# Designing a nanobody against a toxin from Enterobacterales

Target toxin: MYKLSGKAVEDFRGIYDYTLGKFGEEQADRYTDSLGIFLDTLSQMPEIGQDYDAIPEVKKIAFRFHTVYYVIRVDDILIARILHQLMEPRRHW

Starting nanobody, numbered sequentially along the chain: QVQLVETGGGLVQPGGSLRLSCTASGFISSNDFMTWYRQAPGKQRELVAVIIPSTGRTNYTDSVRGRFTISRDNTKNMVYLQMNSLKPEDTAVYYCNVASEPSWGQGTQVTVSS

Structure prediction before any mutation:
Amino acid sequence: MYKLSGKAVEDFRGIYDYTLGKFGEEQADRYTDSLGIFLDTLSQMPEIGQDYDAIPEVKKIAFRFHTVYYVIRVDDILIARILHQLMEPRRHW
Amino acid sequence: QVQLVETGGGLVQPGGSLRLSCTASGFISSNDFMTWYRQAPGKQRELVAVIIPSTGRTNYTDSVRGRFTISRDNTKNMVYLQMNSLKPEDTAVYYCNVASEPSWGQGTQVTVSS
């Protein structure tokens, strides 16, 4: 099980809106559906991600063109941000 | 789209070994990870092992850690699960998949019995 932070909800919506505008509804649906399934699978074995040295307890993992930043909690993972791989992460946290 | 076929299951005695293979057809993103799941009768499908193809990082559920090894042969587009020191509780249908894929293949039956 995963949960999105308030900022991650905005990140997810932004990914959908960008993909919709650039590539259309079918591509936006497929990319965000795939991202949602990926996050659910990640939540089942979250230790696979790499430690994000800049912030204690935060892990990161790539999915296609984005980096997912998350925290492992007792019963779930909290997705903190979903940022495009070309973005400077500290500027957007 | 990816199509995945599992092979290598069978009947084995406790303490024995099996090697499962997963053959993938189609494209697998380097940023998606490969998985093995298993489903015992009357139970929910559970994640057993994962590998990130691009880095080779792996992880396992606690019940198989130290006994099972996931690996990949990128030249053959194959993923393996080496299962050693098998126990009756490992009896299940085993499935491979990619992390972002919603659909499942037929699986391969592993039965550990004396």

All structures and binding effects described here were predicted by computation, and none was measured experimentally.

## CDR3 and the hydrophobic centre

The first design changed P102E in the nanobody's CDR3, and predicted affinity increased. Proline and glutamate both packed against target I37, so the contacts did not explain the gain, although removing the proline ring may have let the loop settle better. This design became the reference.

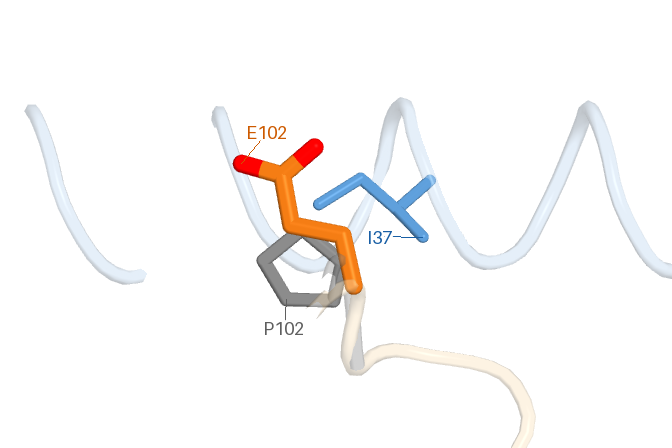
P102E beside target I37, with the old side chain in gray, the new one in orange and target residues in blue. Throughout, dashed lines are the polar contacts of just the one model drawn; the text goes by what most predictions agree on, which may be fewer bonds.

With F33W, V50I and R57I together, the modelled interface deteriorated sharply. In the reference, binder F33 lay against target F38, T41, L42 and I61, binder V50 against target M45 and I48, and binder R57 hydrogen-bonded to the target backbone from E47 to G49. The variant could not be placed reliably on the toxin. Added bulk at 33 and 50 may have crowded the hydrophobic centre, but no single change could be blamed, and all were dropped.

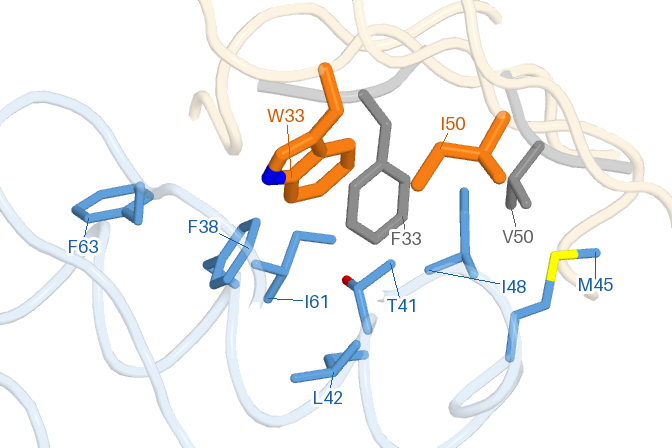
F33W and V50I with target F38, T41, L42, M45, I48, I61 and F63.

Combining F33M, N59S and E101V made the nanobody more likely to bind, by the model. M33 in CDR1 kept the phenylalanine's partners and also reached target I48, as a flexible hydrophobic chain might on an uneven surface. In CDR2, N59 had only brushed the toxin, whereas S59 packed against target M45 and I48 and hydrogen-bonded to target E47. Binder position 101 merely grazed target I37 before and after. The credit could not be divided, and all three changes entered the reference.

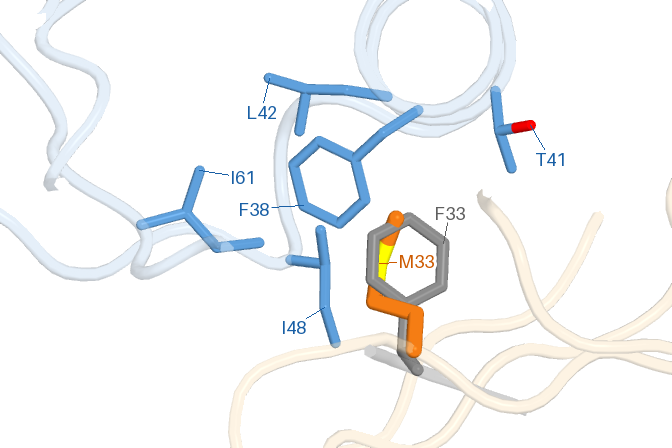
F33M among target F38, T41, L42, I48 and I61.

## CDR2 and the surface around target I48

I52F left predicted affinity essentially unchanged. The ring kept the isoleucine's contacts with target I48 and I61 and extended to target A62. However, binder S59 came away from target I48, and binder R57 moved near the similarly charged target K59. These effects may have cancelled, and I52 was retained.

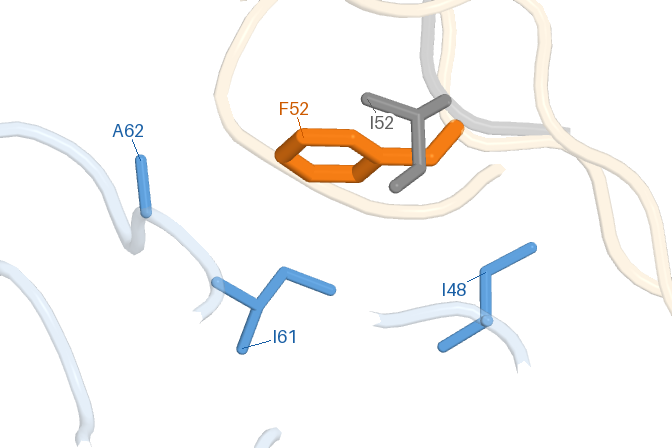
I52F with target I48, I61 and A62.

The modelled interface was also about the same with T55D. Neither side chain made a steady contact with the toxin, which probably explains why the new charge mattered so little. Binder R57 picked up packing against target Q50, but the reference stayed as it was.

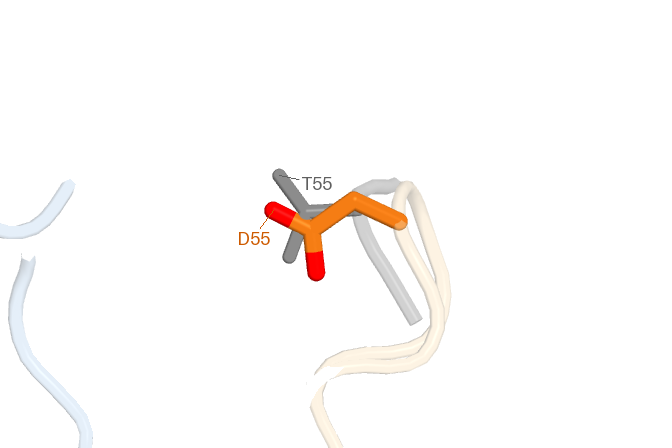
T55D, with no target residue close enough to be drawn.

R57E brought a large decrease in predicted affinity. The glutamate still lay against target I48 but lacked the arginine's hydrogen bonds to the backbone of target I48 and G49. Across the interface, binder N31 lost its packing on target F63 and R64 and its backbone pairing with R64. A plausible cause was the new negative charge, close to target E47 and to backbone carbonyls. The change was rejected.

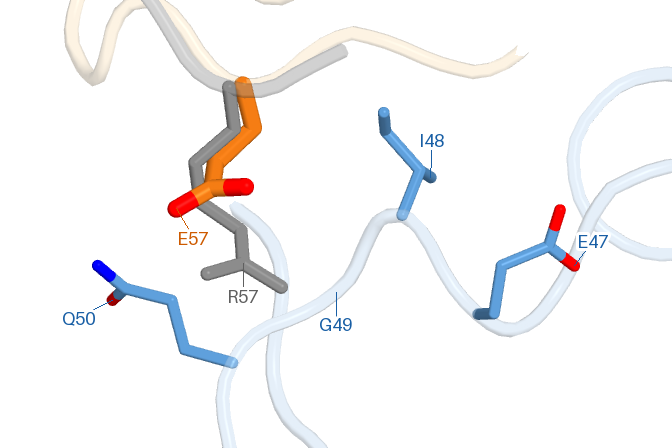
R57E near target E47, I48, G49 and Q50.

The design carrying I52V, T58I and A99L was far less likely to bind, by the model. The shorter V52 held target I48 but no longer reached I61, while binder position 58 remained marginal. In CDR3, L99 packed on target F38 and T41 as alanine had, but without its backbone hydrogen bond to T41. Binder V50 also left target I48, and N31 lost its backbone pairing with target R64. Leucine may have pushed the binder out of register, though it was not tested alone. None of the changes was kept.

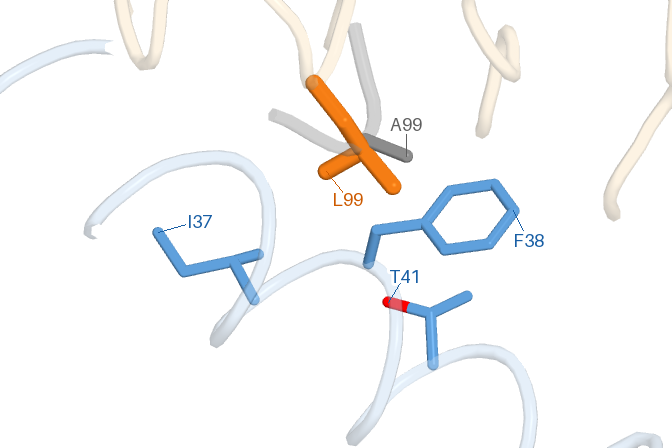
A99L with target I37, F38 and T41, the old binder laid onto the new pose.

With P53I, the modelled interface improved. Neither residue touched the toxin steadily, and the only new feature was binder R57 approaching target K59, a pairing of like charges that could hardly account for a gain. Replacing the proline may have helped indirectly, through the shape of CDR2. This design became the reference.

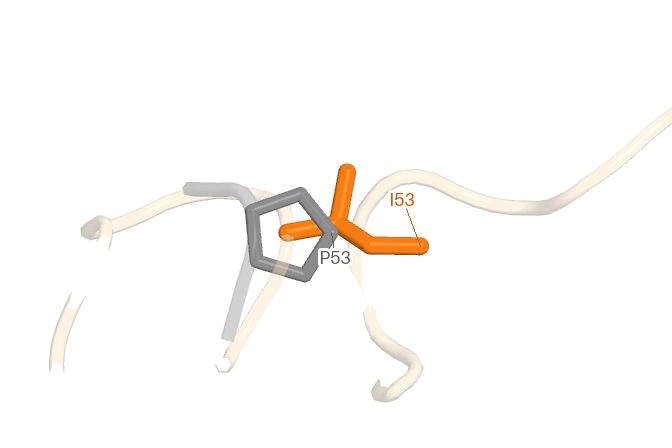
P53I, with no target residue near enough to be shown.

## CDR1, CDR3 and the target segment from A62 to R64

Predicted affinity fell steeply when N31T, D32L and V50I were combined. Binder N31 had packed along target A62, F63 and R64, hydrogen-bonding to the R64 backbone, whereas T31 kept only A62. Binder D32 had rested on target F63, but L32 found no steady partner. I50 retained valine's contacts, while binder M33 lost target I61 and binder A99 lost target F38. The loosening of CDR1 probably contributed, and the design was set aside.

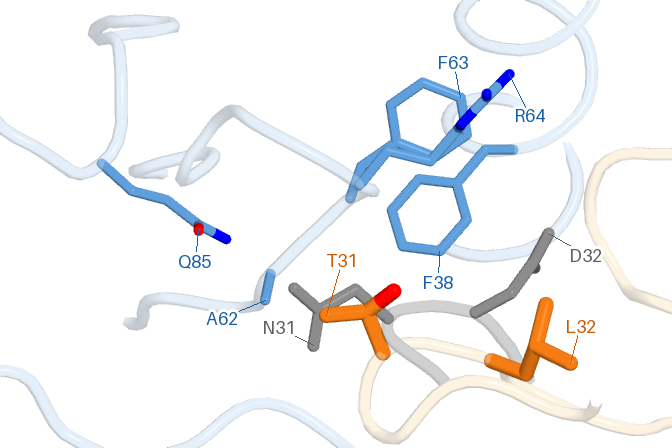
N31T and D32L with target F38, A62, F63, R64 and Q85.

T35V, S59G and S100D together made the modelled interface much worse. Binder position 35 lost a faint contact with target T41, and G59 had no side chain to pack against target M45 and I48. Binder D100 traded serine's packing on target S34 and F63 for a salt bridge to target R64. Meanwhile, binder N31 lost its backbone pairing with R64, and both N31 and D32 left target F63. The salt bridge apparently could not make up for these losses, so the reference stood.

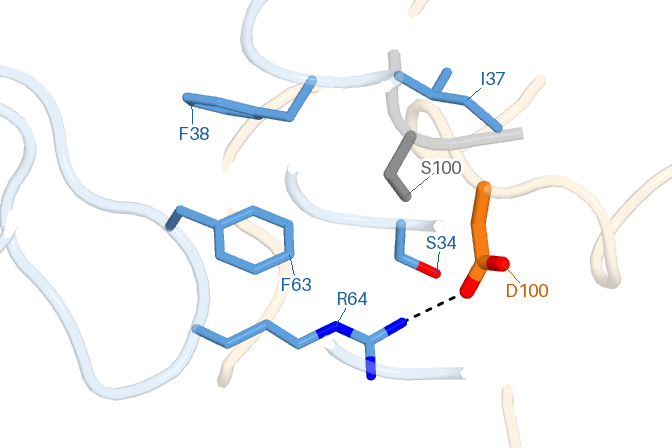
S100D with target S34, I37, F38, F63 and R64.

On its own, V50I decreased predicted affinity. Isoleucine met the same target residues as valine, M45 and I48, but binder D32 lost target F63. The site seemed already well filled, so that even one more carbon shifted the fit. This cost may have contributed to both earlier designs containing V50I, and valine was kept.

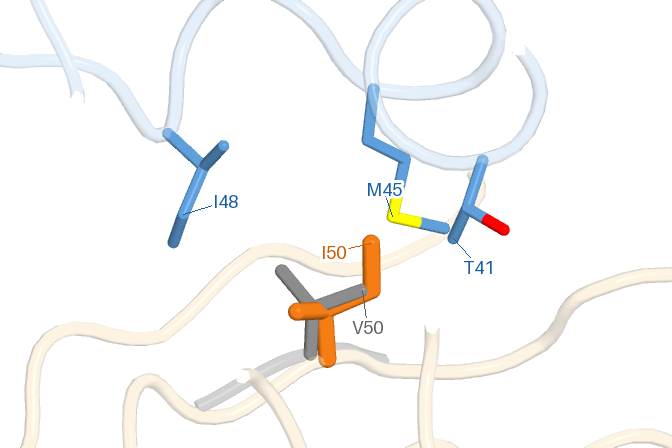
V50I beside target T41, M45 and I48.

S29G, in CDR1, made binding less likely in the model. Serine had only grazed target R64, and glycine made no steady contact. Binder R57 also lost its packing on target I48. So faint a local contact hardly explained the result, although glycine may have made the loop too flexible. It was not carried forward.

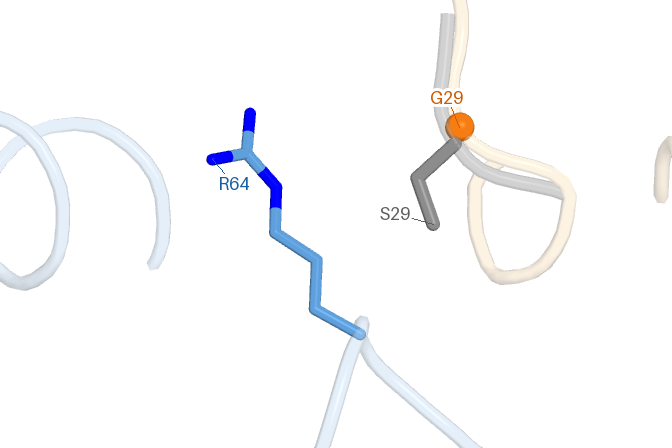
S29G near target R64.

At the same position, S29Y had no clear effect on predicted affinity. The tyrosine packed against target R64 and F65, and binder S100 gained target F38. In exchange, binder N31 and D32 left target F63, and N31 lost its backbone pairing with R64. The new packing may have offset those losses, and S29 remained.

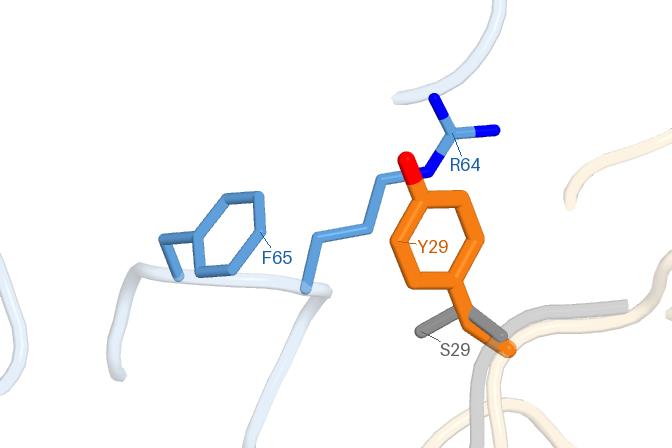
S29Y with target R64 and F65.

The modelled interface deteriorated greatly with A99H. Histidine still packed on target F38 and T41, but the backbone hydrogen bond to T41 disappeared, as did binder N31's hydrogen bonds to target R64. Binder M33, Y37 and L47 made new contacts with target T41, suggesting that the nanobody had shifted to accommodate the ring. This single change pointed to a tight space at 99, and alanine stayed.

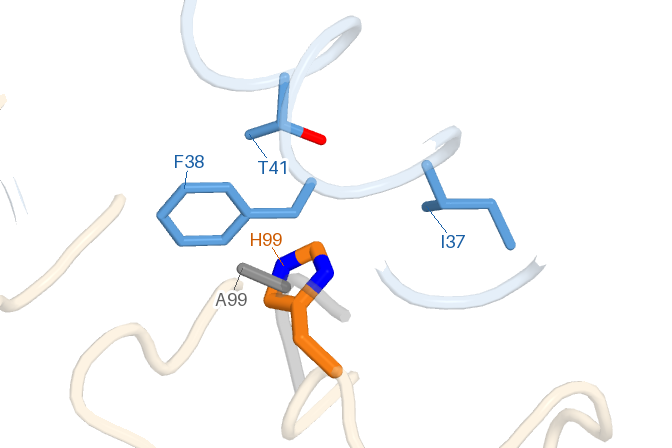
A99H with target I37, F38 and T41, the old binder superposed on the new pose.

D32M lowered predicted affinity. The aspartate's contact with target F63 was lost, and methionine made none in its place. Its neighbour N31 also lost packing on target A62 and F63 and the backbone pairing with R64. Like leucine before it, a hydrophobic side chain here failed to engage the aromatic ring, so D32 may have served mainly to shape CDR1. It was retained.

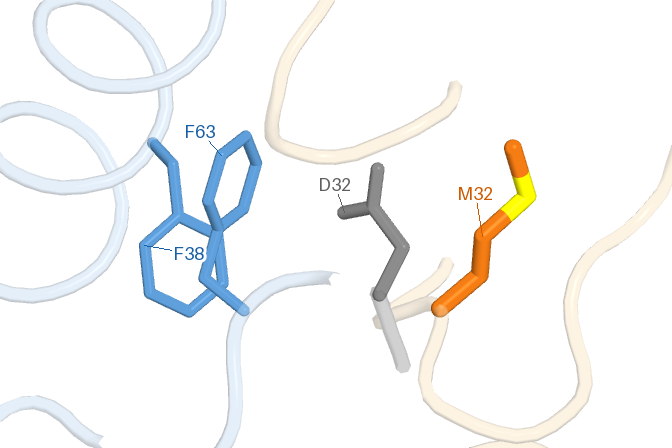
D32M near target F38 and F63.

A design with S29D, A99G and S100D was much less likely to bind, by the model. Binder D29 had no steady partner, and G99 gave up both the packing on target F38 and T41 and the hydrogen bond to T41. D100 again formed a salt bridge with target R64, and again binder N31 lost its backbone pairing there. Aspartate may have competed with CDR1 for this part of the toxin, but its effect was not isolated. The changes were discarded.

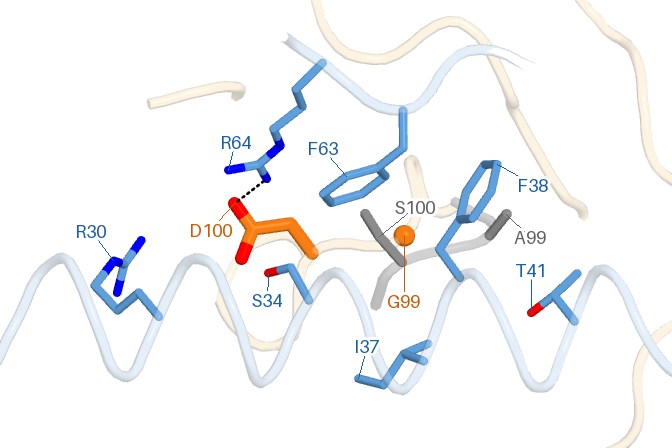
S100D and A99G with target R30, S34, I37, F38, T41, F63 and R64.

N31Q, A99P and V101M together produced a large drop in predicted affinity. Binder Q31 kept the backbone pairing with target R64 but lost asparagine's additional hydrogen bond and its packing on target F63. P99, which has no backbone NH to donate, lost the bond to target T41 and lay against I37 and F38. M101 remained peripheral, while binder M33 lost target I48 and I61. A new salt bridge from binder E102 to target R30 apparently did not compensate, and the reference was unchanged.

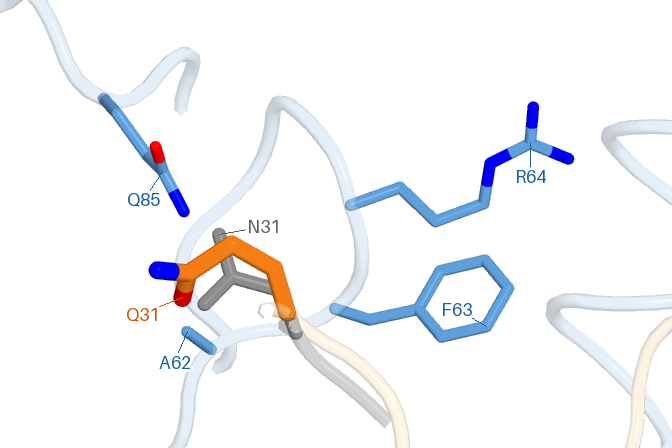
N31Q with target A62, F63, R64 and Q85.

With A99Y alone, predicted affinity decreased sharply. The tyrosine kept target F38 but left T41 and reached toward F63 and R64. Binder N31 lost its packing on target A62 and F63 and its backbone pairing with R64. As with histidine, the ring seemed too large for a site where the binder's backbone needed to approach the helix closely. It was rejected.

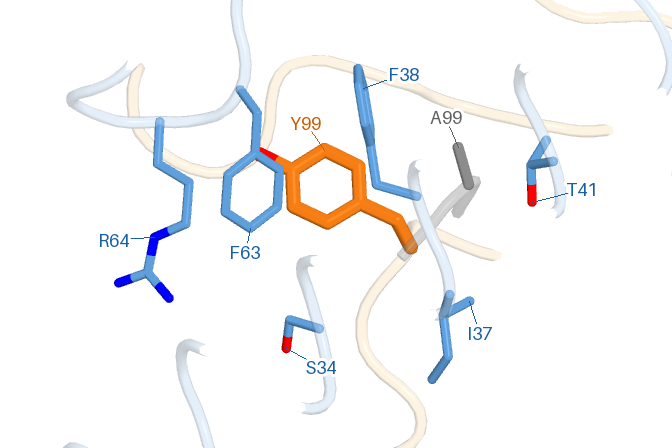
A99Y with target S34, I37, F38, T41, F63 and R64.

## CDR2 beside target E47 to G49

R57V left the modelled interface about as good as before. Valine kept the packing on target I48 and shed both the hydrogen bonds to the target backbone and the like-charge approach to target K59. Those bonds were therefore dispensable here, which suggested that R57E had suffered mainly from its negative charge. The reference kept R57.

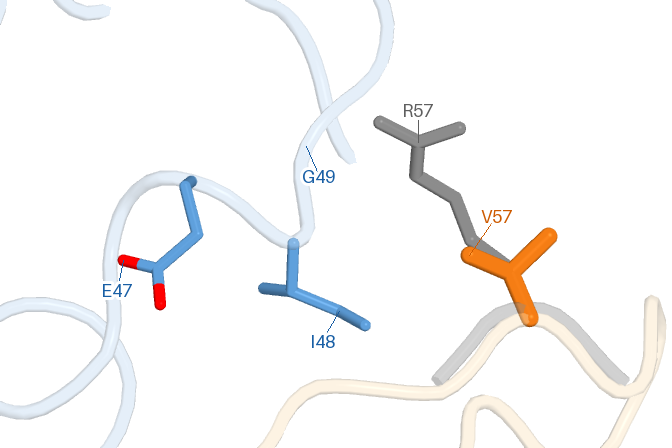
R57V with target E47, I48 and G49.

## The whole interface

The best design was the reference established by P53I, carrying F33M, P53I, N59S, E101V and P102E. Its predicted affinity was far higher than that of the starting nanobody, and its interface was modelled with confidence.

Final nanobody: QVQLVETGGGLVQPGGSLRLSCTASGFISSNDMMTWYRQAPGKQRELVAVIIISTGRTSYTDSVRGRFTISRDNTKNMVYLQMNSLKPEDTAVYYCNVASVESWGQGTQVTVSS

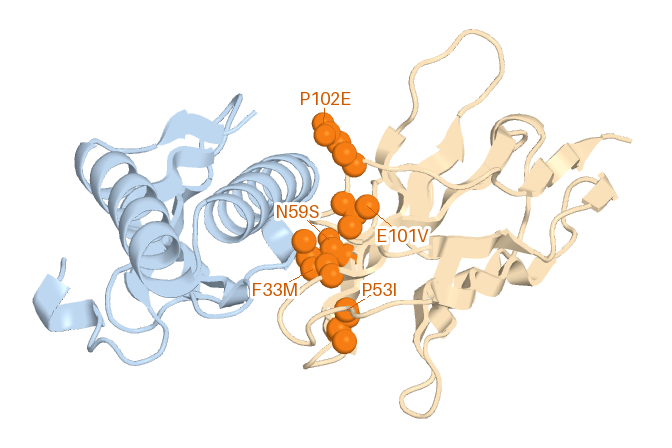
The final complex, with the target in pale blue, the binder in pale orange and side chains that differ from the start as orange spheres.

The predictions favored closely fitted, mostly hydrophobic side chains over target F38, M45, I48 and I61. Methionine served at binder 33, with valine at 50 and isoleucine or phenylalanine at 52, flanked by S59 and by framework L47 on target Q44 and M45. Alanine was preferred at binder 99, packing on target F38 and T41 with a backbone hydrogen bond to T41. Every design that replaced it lost that bond and was predicted to bind far more weakly.

At the edges, the model favored the small polar binder residues N31, D32 and S100 around target F63, with N31 bonded to the backbone of target R64. Binder 57 could be arginine or valine against target I48. Isoleucine at 53 and glutamate at 102 were each preferred to proline, for reasons the contacts did not reveal.

The predictions argued against rings at binder 99, isoleucine at 50, glutamate at 57, methionine at 32 and glycine at 29. New salt bridges to target R64 or R30 appeared only in designs that also lost central or CDR1 contacts, and in the model they never made up for that loss of fit.